The target is a family 13 glycoside hydrolase from Verrucomicrobiota, possibly a single domain of the enzyme. Its site combines nonpolar side chains on β-strands with loops that carry a tryptophan, a proline and several polar and charged residues.

Target sequence: MNFDVKGYSPLKKKGYELVVKPVNFICIAPQAKQVSLVGDFNGWNPEANPMQRRPDGAWMTTVELKHGHHRYLFLVDGQPQLDPRAQGVARNEKNERVSLVSVS

The starting minibinder has 75 residues and meets the target with two helices: SEQEREDDFFLDYMVDIALEAKKLIRAYLADPGAYSEEEQAELEQMRKNREGQVEYLRRHYPEFLERKGYEKKLQ

Nothing here is measured; structures and outcomes alike are predictions.

## Candidate 1: K48T/N49S

On the binder's second helix, K48 grazes target N45, while N49 rests against target N42 and N45 and hydrogen-bonds to the N42 backbone. Built from the starting design, the variant is predicted to be much the weaker binder and is set aside. No reliable complex emerges. Serine may be too short to reach the loop, though K48T could share the blame.

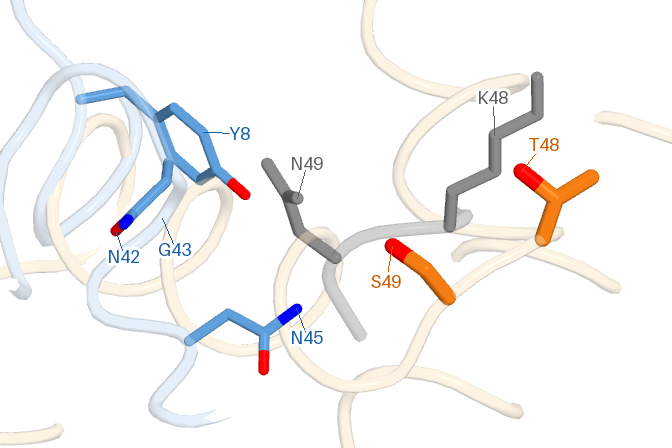
N49S and K48T on the earlier pose near target N42 and N45, with old side chains gray, new ones orange and target residues blue. The close-ups each come from a single predicted structure, whose polar contacts are dashed; the text follows the consensus of the predictions, so the two can differ.

## Candidate 2: D12Y/Y56L

Binder D12, on the first helix, brushes target K94, and Y56, on the second, lies against target P46 and E47. The modelled interaction loses much of its strength against the starting design, which stays. The variant cannot be placed with confidence. Leucine may cover the proline less well than an aromatic ring, but neither replacement is tested alone.

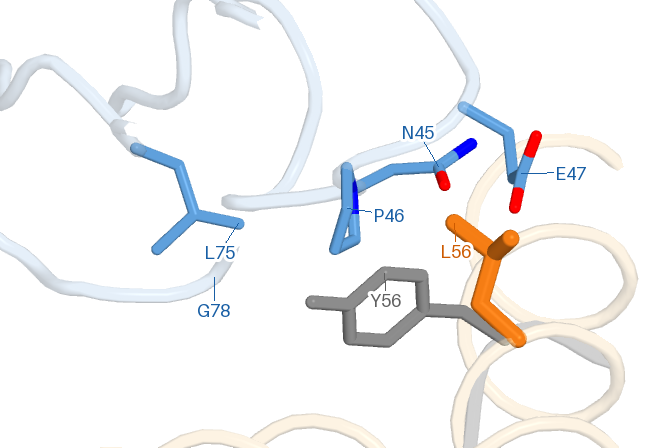
Y56L on the earlier pose, near target P46 and E47.

## Candidate 3: E39K/E42K

Early in the second helix, E39 touches target M1 and F3, and E42 touches target M1. With both charges reversed, affinity is estimated to be far lower than that of the starting design, still the best. No dependable pose is found. Neither glutamate had a salt bridge to the target, so the contacts do not explain so large a loss.

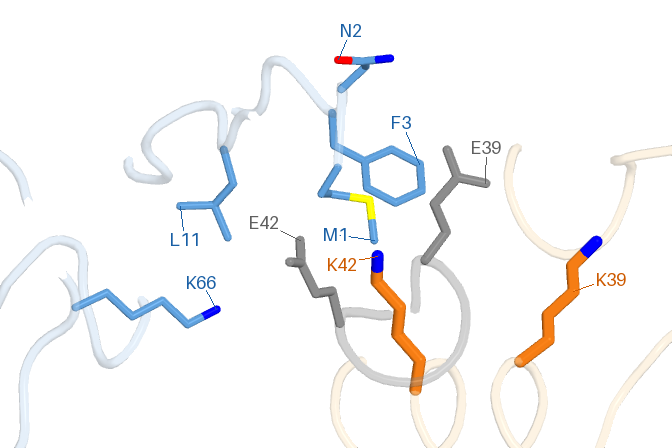
E39K and E42K on the earlier pose, near target M1 and F3.

## Candidate 4: Y13F/E55R

Y13, on the first helix, lies against target W44, N92, E93 and K94 and hydrogen-bonds to E93. Binder E55 has no steady partner. The pair strengthens the predicted interaction and becomes the best design so far. F13 keeps target W44 and N92, while R55 forms a salt bridge with target E47. Exchanging an acid for a base near that glutamate plausibly helps, although the credit cannot be divided.

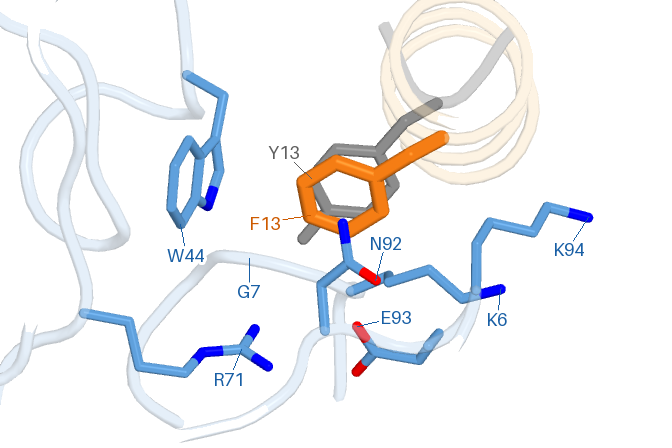
Y13F among target W44, N92, E93 and K94.

## Candidate 5: Y56W

Binder Y56 now rests only on target P46. Built from the best design so far, the tryptophan variant is predicted to be the stronger binder and is carried forward. W56 keeps target P46 and reaches L75 and G78, while binder M14 gains target W44. This lone replacement earns the credit, probably because the larger indole spans nonpolar surface from loop to strand.

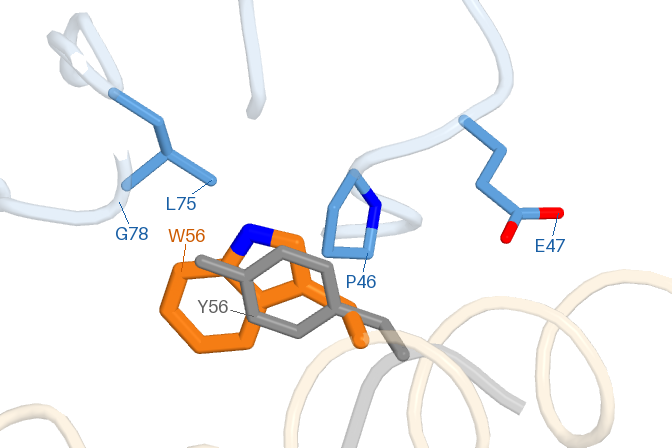
Y56W with target P46, E47, L75 and G78.

## Candidate 6: F13Y/L43Y

Binder F13 sits against target W44 and N92, and L43, on the second helix, has no lasting contact. The computed interaction loses strength against the best design so far, so both replacements are dropped. Y13 recovers its hydrogen bond to target E93, and Y43 finds no partner. Elsewhere contacts come and go, with binder M14 leaving target W44. A restored hydrogen bond need not bring a net gain.

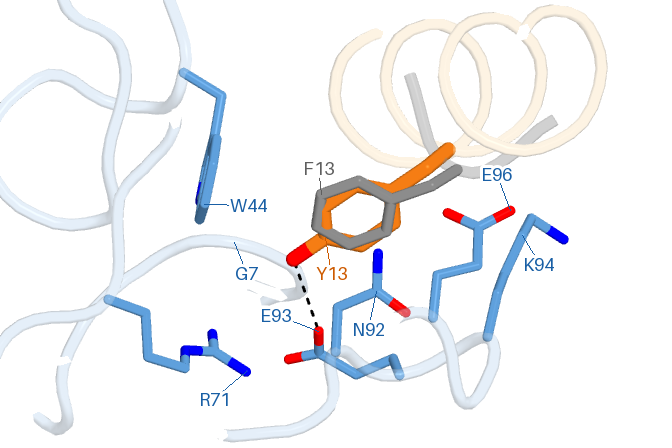
F13Y beside target W44, N92 and E93.

## Candidate 7: E39Q/N49T

At this stage binder E39 has no steady contact, while N49 touches and hydrogen-bonds to target N45. The variant's affinity is estimated to be far lower than that of the best design so far, and it is discarded. Its placement is uncertain. Threonine is short, like serine, and its branching suits helices poorly, which casts suspicion on position 49. However, E39 has also now been replaced in two large losses.

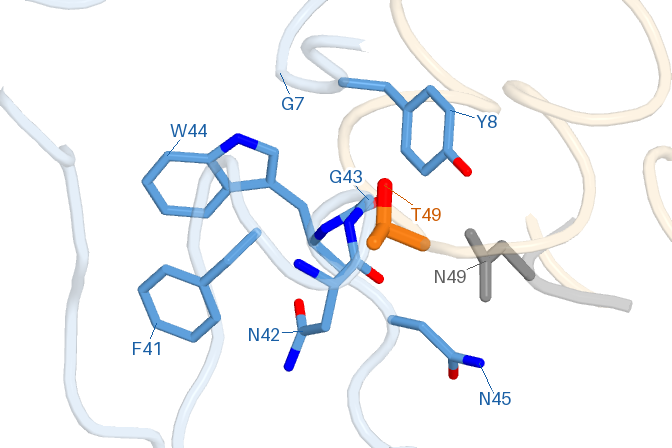
N49T on the earlier pose, near target N42, G43 and N45.

## Candidate 8: F9M/L24V

On the first helix, F9 leans on target E96 and L24 has no regular partner. The pair leaves the predicted strength about where it was and is not kept. M9 still meets target E96, and V24 reaches target F3 and V5. Binder F10 loses contact with target W44 and a backbone hydrogen bond to E96, so gains and losses may cancel.

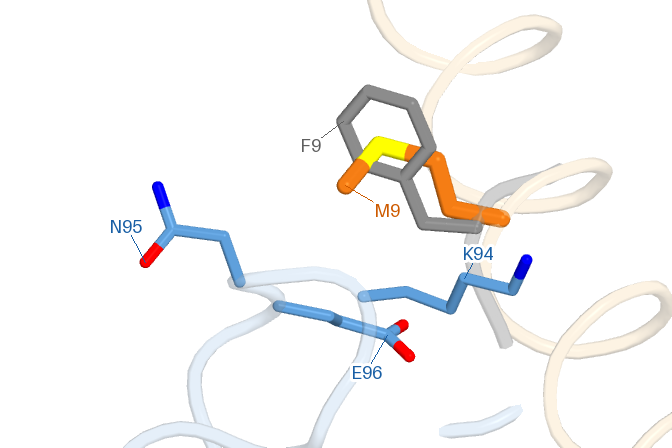
F9M near target K94, N95 and E96.

## Candidate 9: D7R/F9S

Binder D7 lies against target P80, and F9 against target E96. This variant is expected to bind more strongly than the best design so far, and takes its place. R7 and S9 keep the same partners, and binder F13 gains target E93. Arginine may suit a site with several acids, and serine may be a better neighbour for glutamate, but the contacts give no clear explanation.

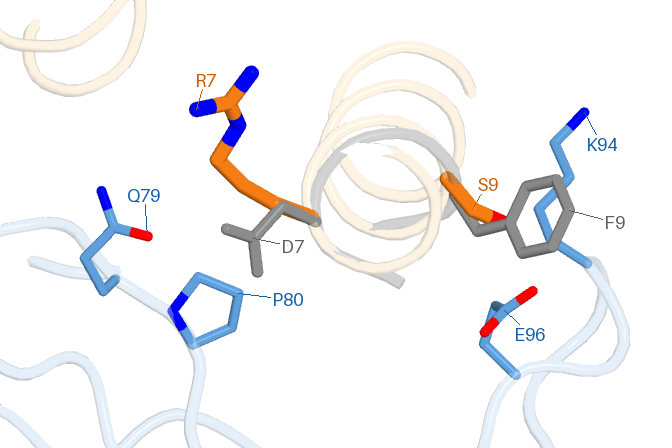
D7R and F9S with target Q79, P80 and E96.

## Candidate 10: D12E

Binder D12 only skims target K94. With glutamate, the modelled interaction keeps roughly the strength of the best design so far, and aspartate stays. E12 makes the same marginal contact, suggesting that an extra methylene with the same charge adds little at this edge.

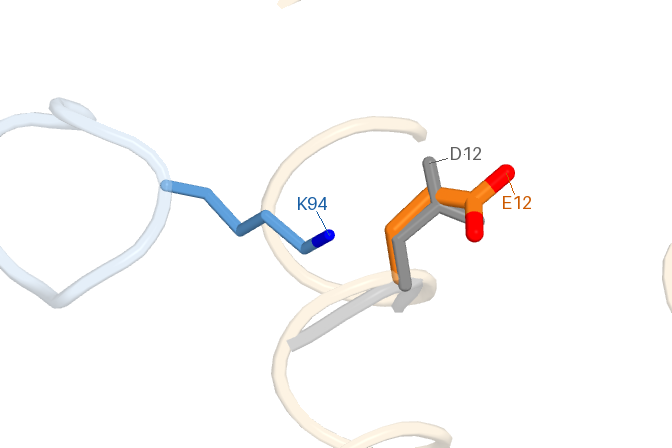
D12E beside target K94.

## Candidate 11: M14L/H60T

M14, on the first helix, touches target P46, and H60, ending the second, touches target G78. Affinity is estimated to be higher than that of the best design so far, and both replacements are retained. L14 covers target W44 as well as P46, T60 has no steady contact, and binder F10 trades target W44 for V38. Leucine's fit to this nonpolar patch is a likely reason, though H60T may contribute.

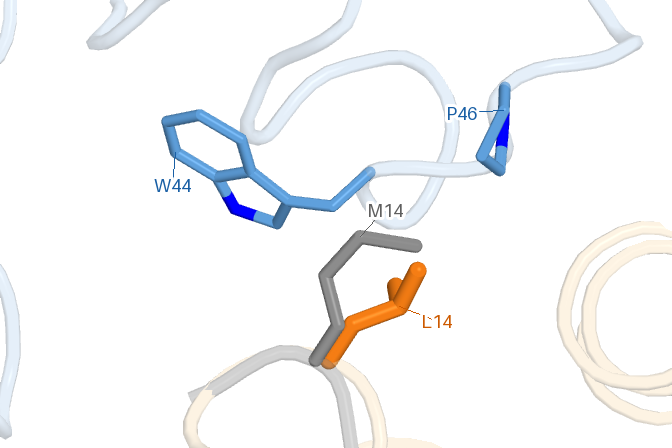
M14L with target W44 and P46.

## Candidate 12: S9A/F13Y

Binder S9 meets target E96, and F13 meets target W44, N92 and E93. These replacements leave the predicted binding essentially alone and are not adopted. A9 keeps its partner, while Y13 adds target K94 and the hydrogen bond to E93. That bond may merely repay the cost of taking the hydroxyl out of water. The result also cautions against blaming Y13 alone for candidate 6.

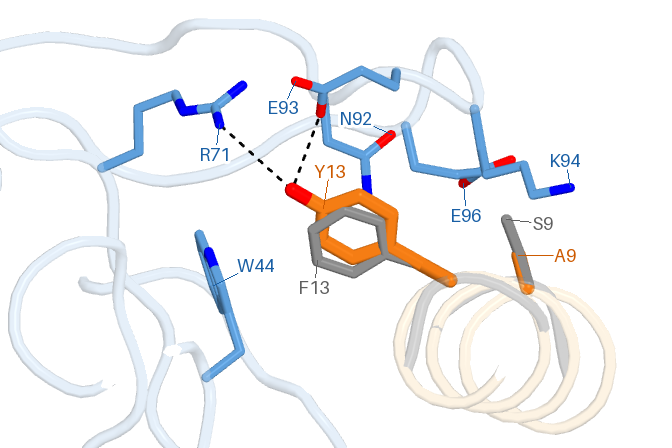
F13Y and S9A near target W44, E93, K94 and E96.

## Candidate 13: R7E/F10H

Binder R7 touches target P80, and F10 nestles among target V38, L73, L75 and P80. Built from the best design so far, the variant is predicted to be a far weaker binder and is rejected. No trustworthy pose results. Polar histidine probably suits this hydrophobic patch poorly. The charge reversal may add to the loss, though earlier designs accommodate an acid at position 7.

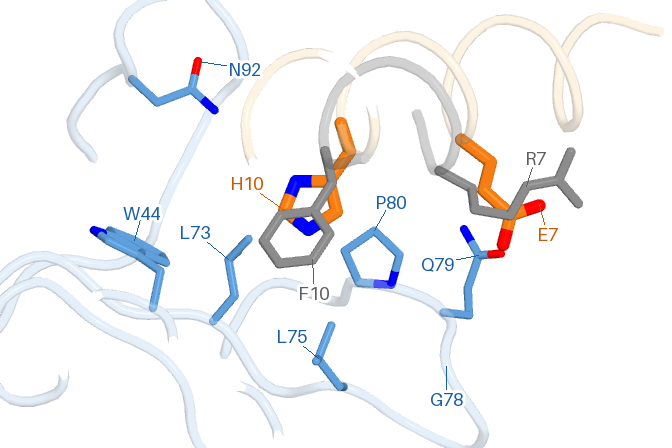
F10H and R7E on the earlier pose, near target L73, L75 and P80.

## Candidate 14: N49Q/R55H

Binder N49 hydrogen-bonds to the target N42 backbone and touches N45, while R55 pairs with target E47. The computed interaction about matches the best design so far in strength, and neither replacement is kept. Q49 lies against target N42 and N45 without the backbone bond, and H55 hydrogen-bonds to target E47. Binder Q53 gains a backbone hydrogen bond with target N45. Alternative polar contacts apparently serve this loop comparably well.

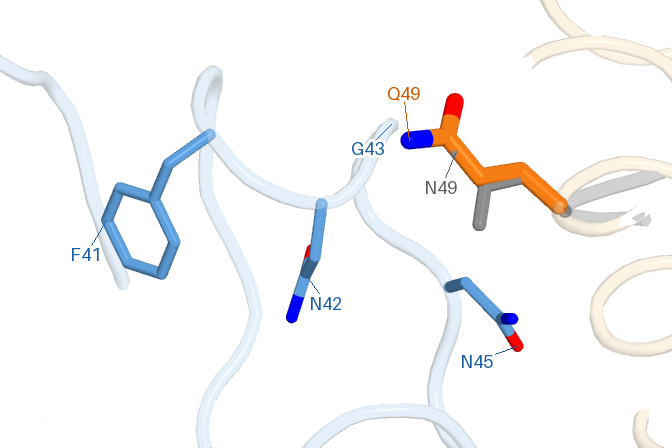
N49Q beside target N42, G43 and N45.

## Candidate 15: K48E/G52D

On the second helix, K48 brushes target N45, and G52 lightly meets target N45, P46 and E47. Estimated affinity is close to that of the best design so far, which stands. E48 has no steady partner. D52 hydrogen-bonds to target N45 but brings its negative charge near E47, and binder N49 loses its bond to target N42. These costs may offset the new bond.

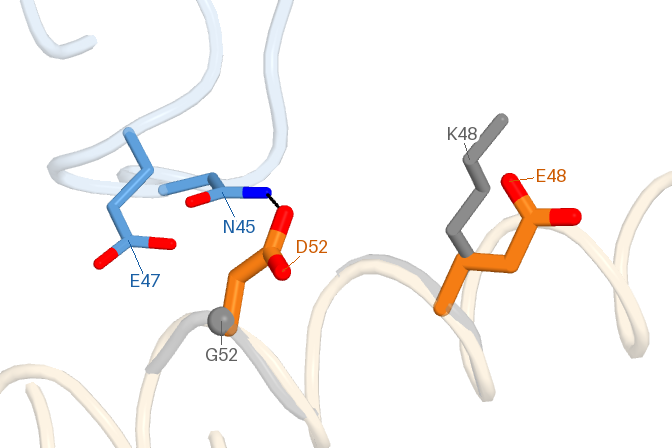
G52D and K48E near target N45 and E47, with the old binder laid onto the new pose.

## Candidate 16: R5E/Q53I

Binder R5 forms a salt bridge with target E96, and Q53 hydrogen-bonds to the target G43 backbone and touches N45. The pair leaves predicted binding much as it was and is not carried forward. Both polar links disappear, and I53 settles against target W44, N45 and P46, while binder L14 loses target P46. New nonpolar contact may compensate for the lost links.

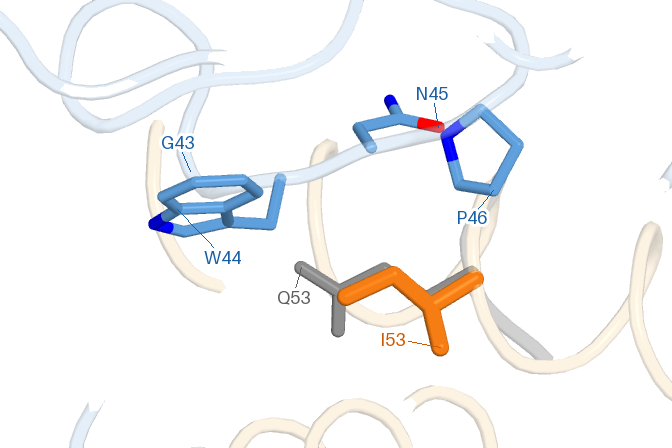
Q53I with target G43, W44, N45 and P46.

## What the target asks of a binder

The best design overall is candidate 11, which carries D7R/F9S/Y13F/M14L/E55R/Y56W/H60T. Its interface is confidently modelled, and it is predicted to bind far better than the start.

Final sequence: SEQERERDSFLDFLVDIALEAKKLIRAYLADPGAYSEEEQAELEQMRKNREGQVRWLRRTYPEFLERKGYEKKLQ

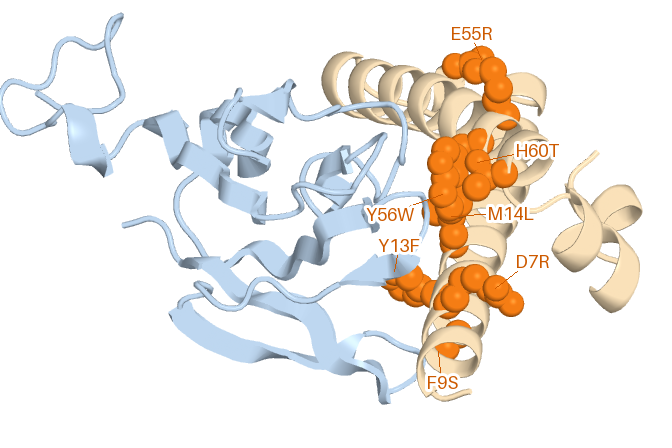
The final complex, with the target pale blue, the binder pale orange and side chains that differ from the start as orange spheres.

The predictions favor a nonpolar centre: binder F10 on target V38, L73, L75 and P80, with an aromatic ring at position 13, L14 and I17 around target W44. Tryptophan at binder position 56, spanning target P46 to L75, is the only gain traced to a single replacement.

Around that centre they favor an amide at binder position 49 facing the target N42 to N45 loop, and basic or hydrogen-bonding partners for target E47, supplied by R55 and R59. Binder D16 pairs with target K94, and R7 does well alongside a small residue at position 9.

The replacements to avoid, each seen only in a pair, are histidine at binder position 10, serine or threonine at 49, leucine at 56, and lysines at 39 and 42. Extra hydrogen bonds at the rim bring no dependable predicted gain, so covering the target's nonpolar surface appears the better priority.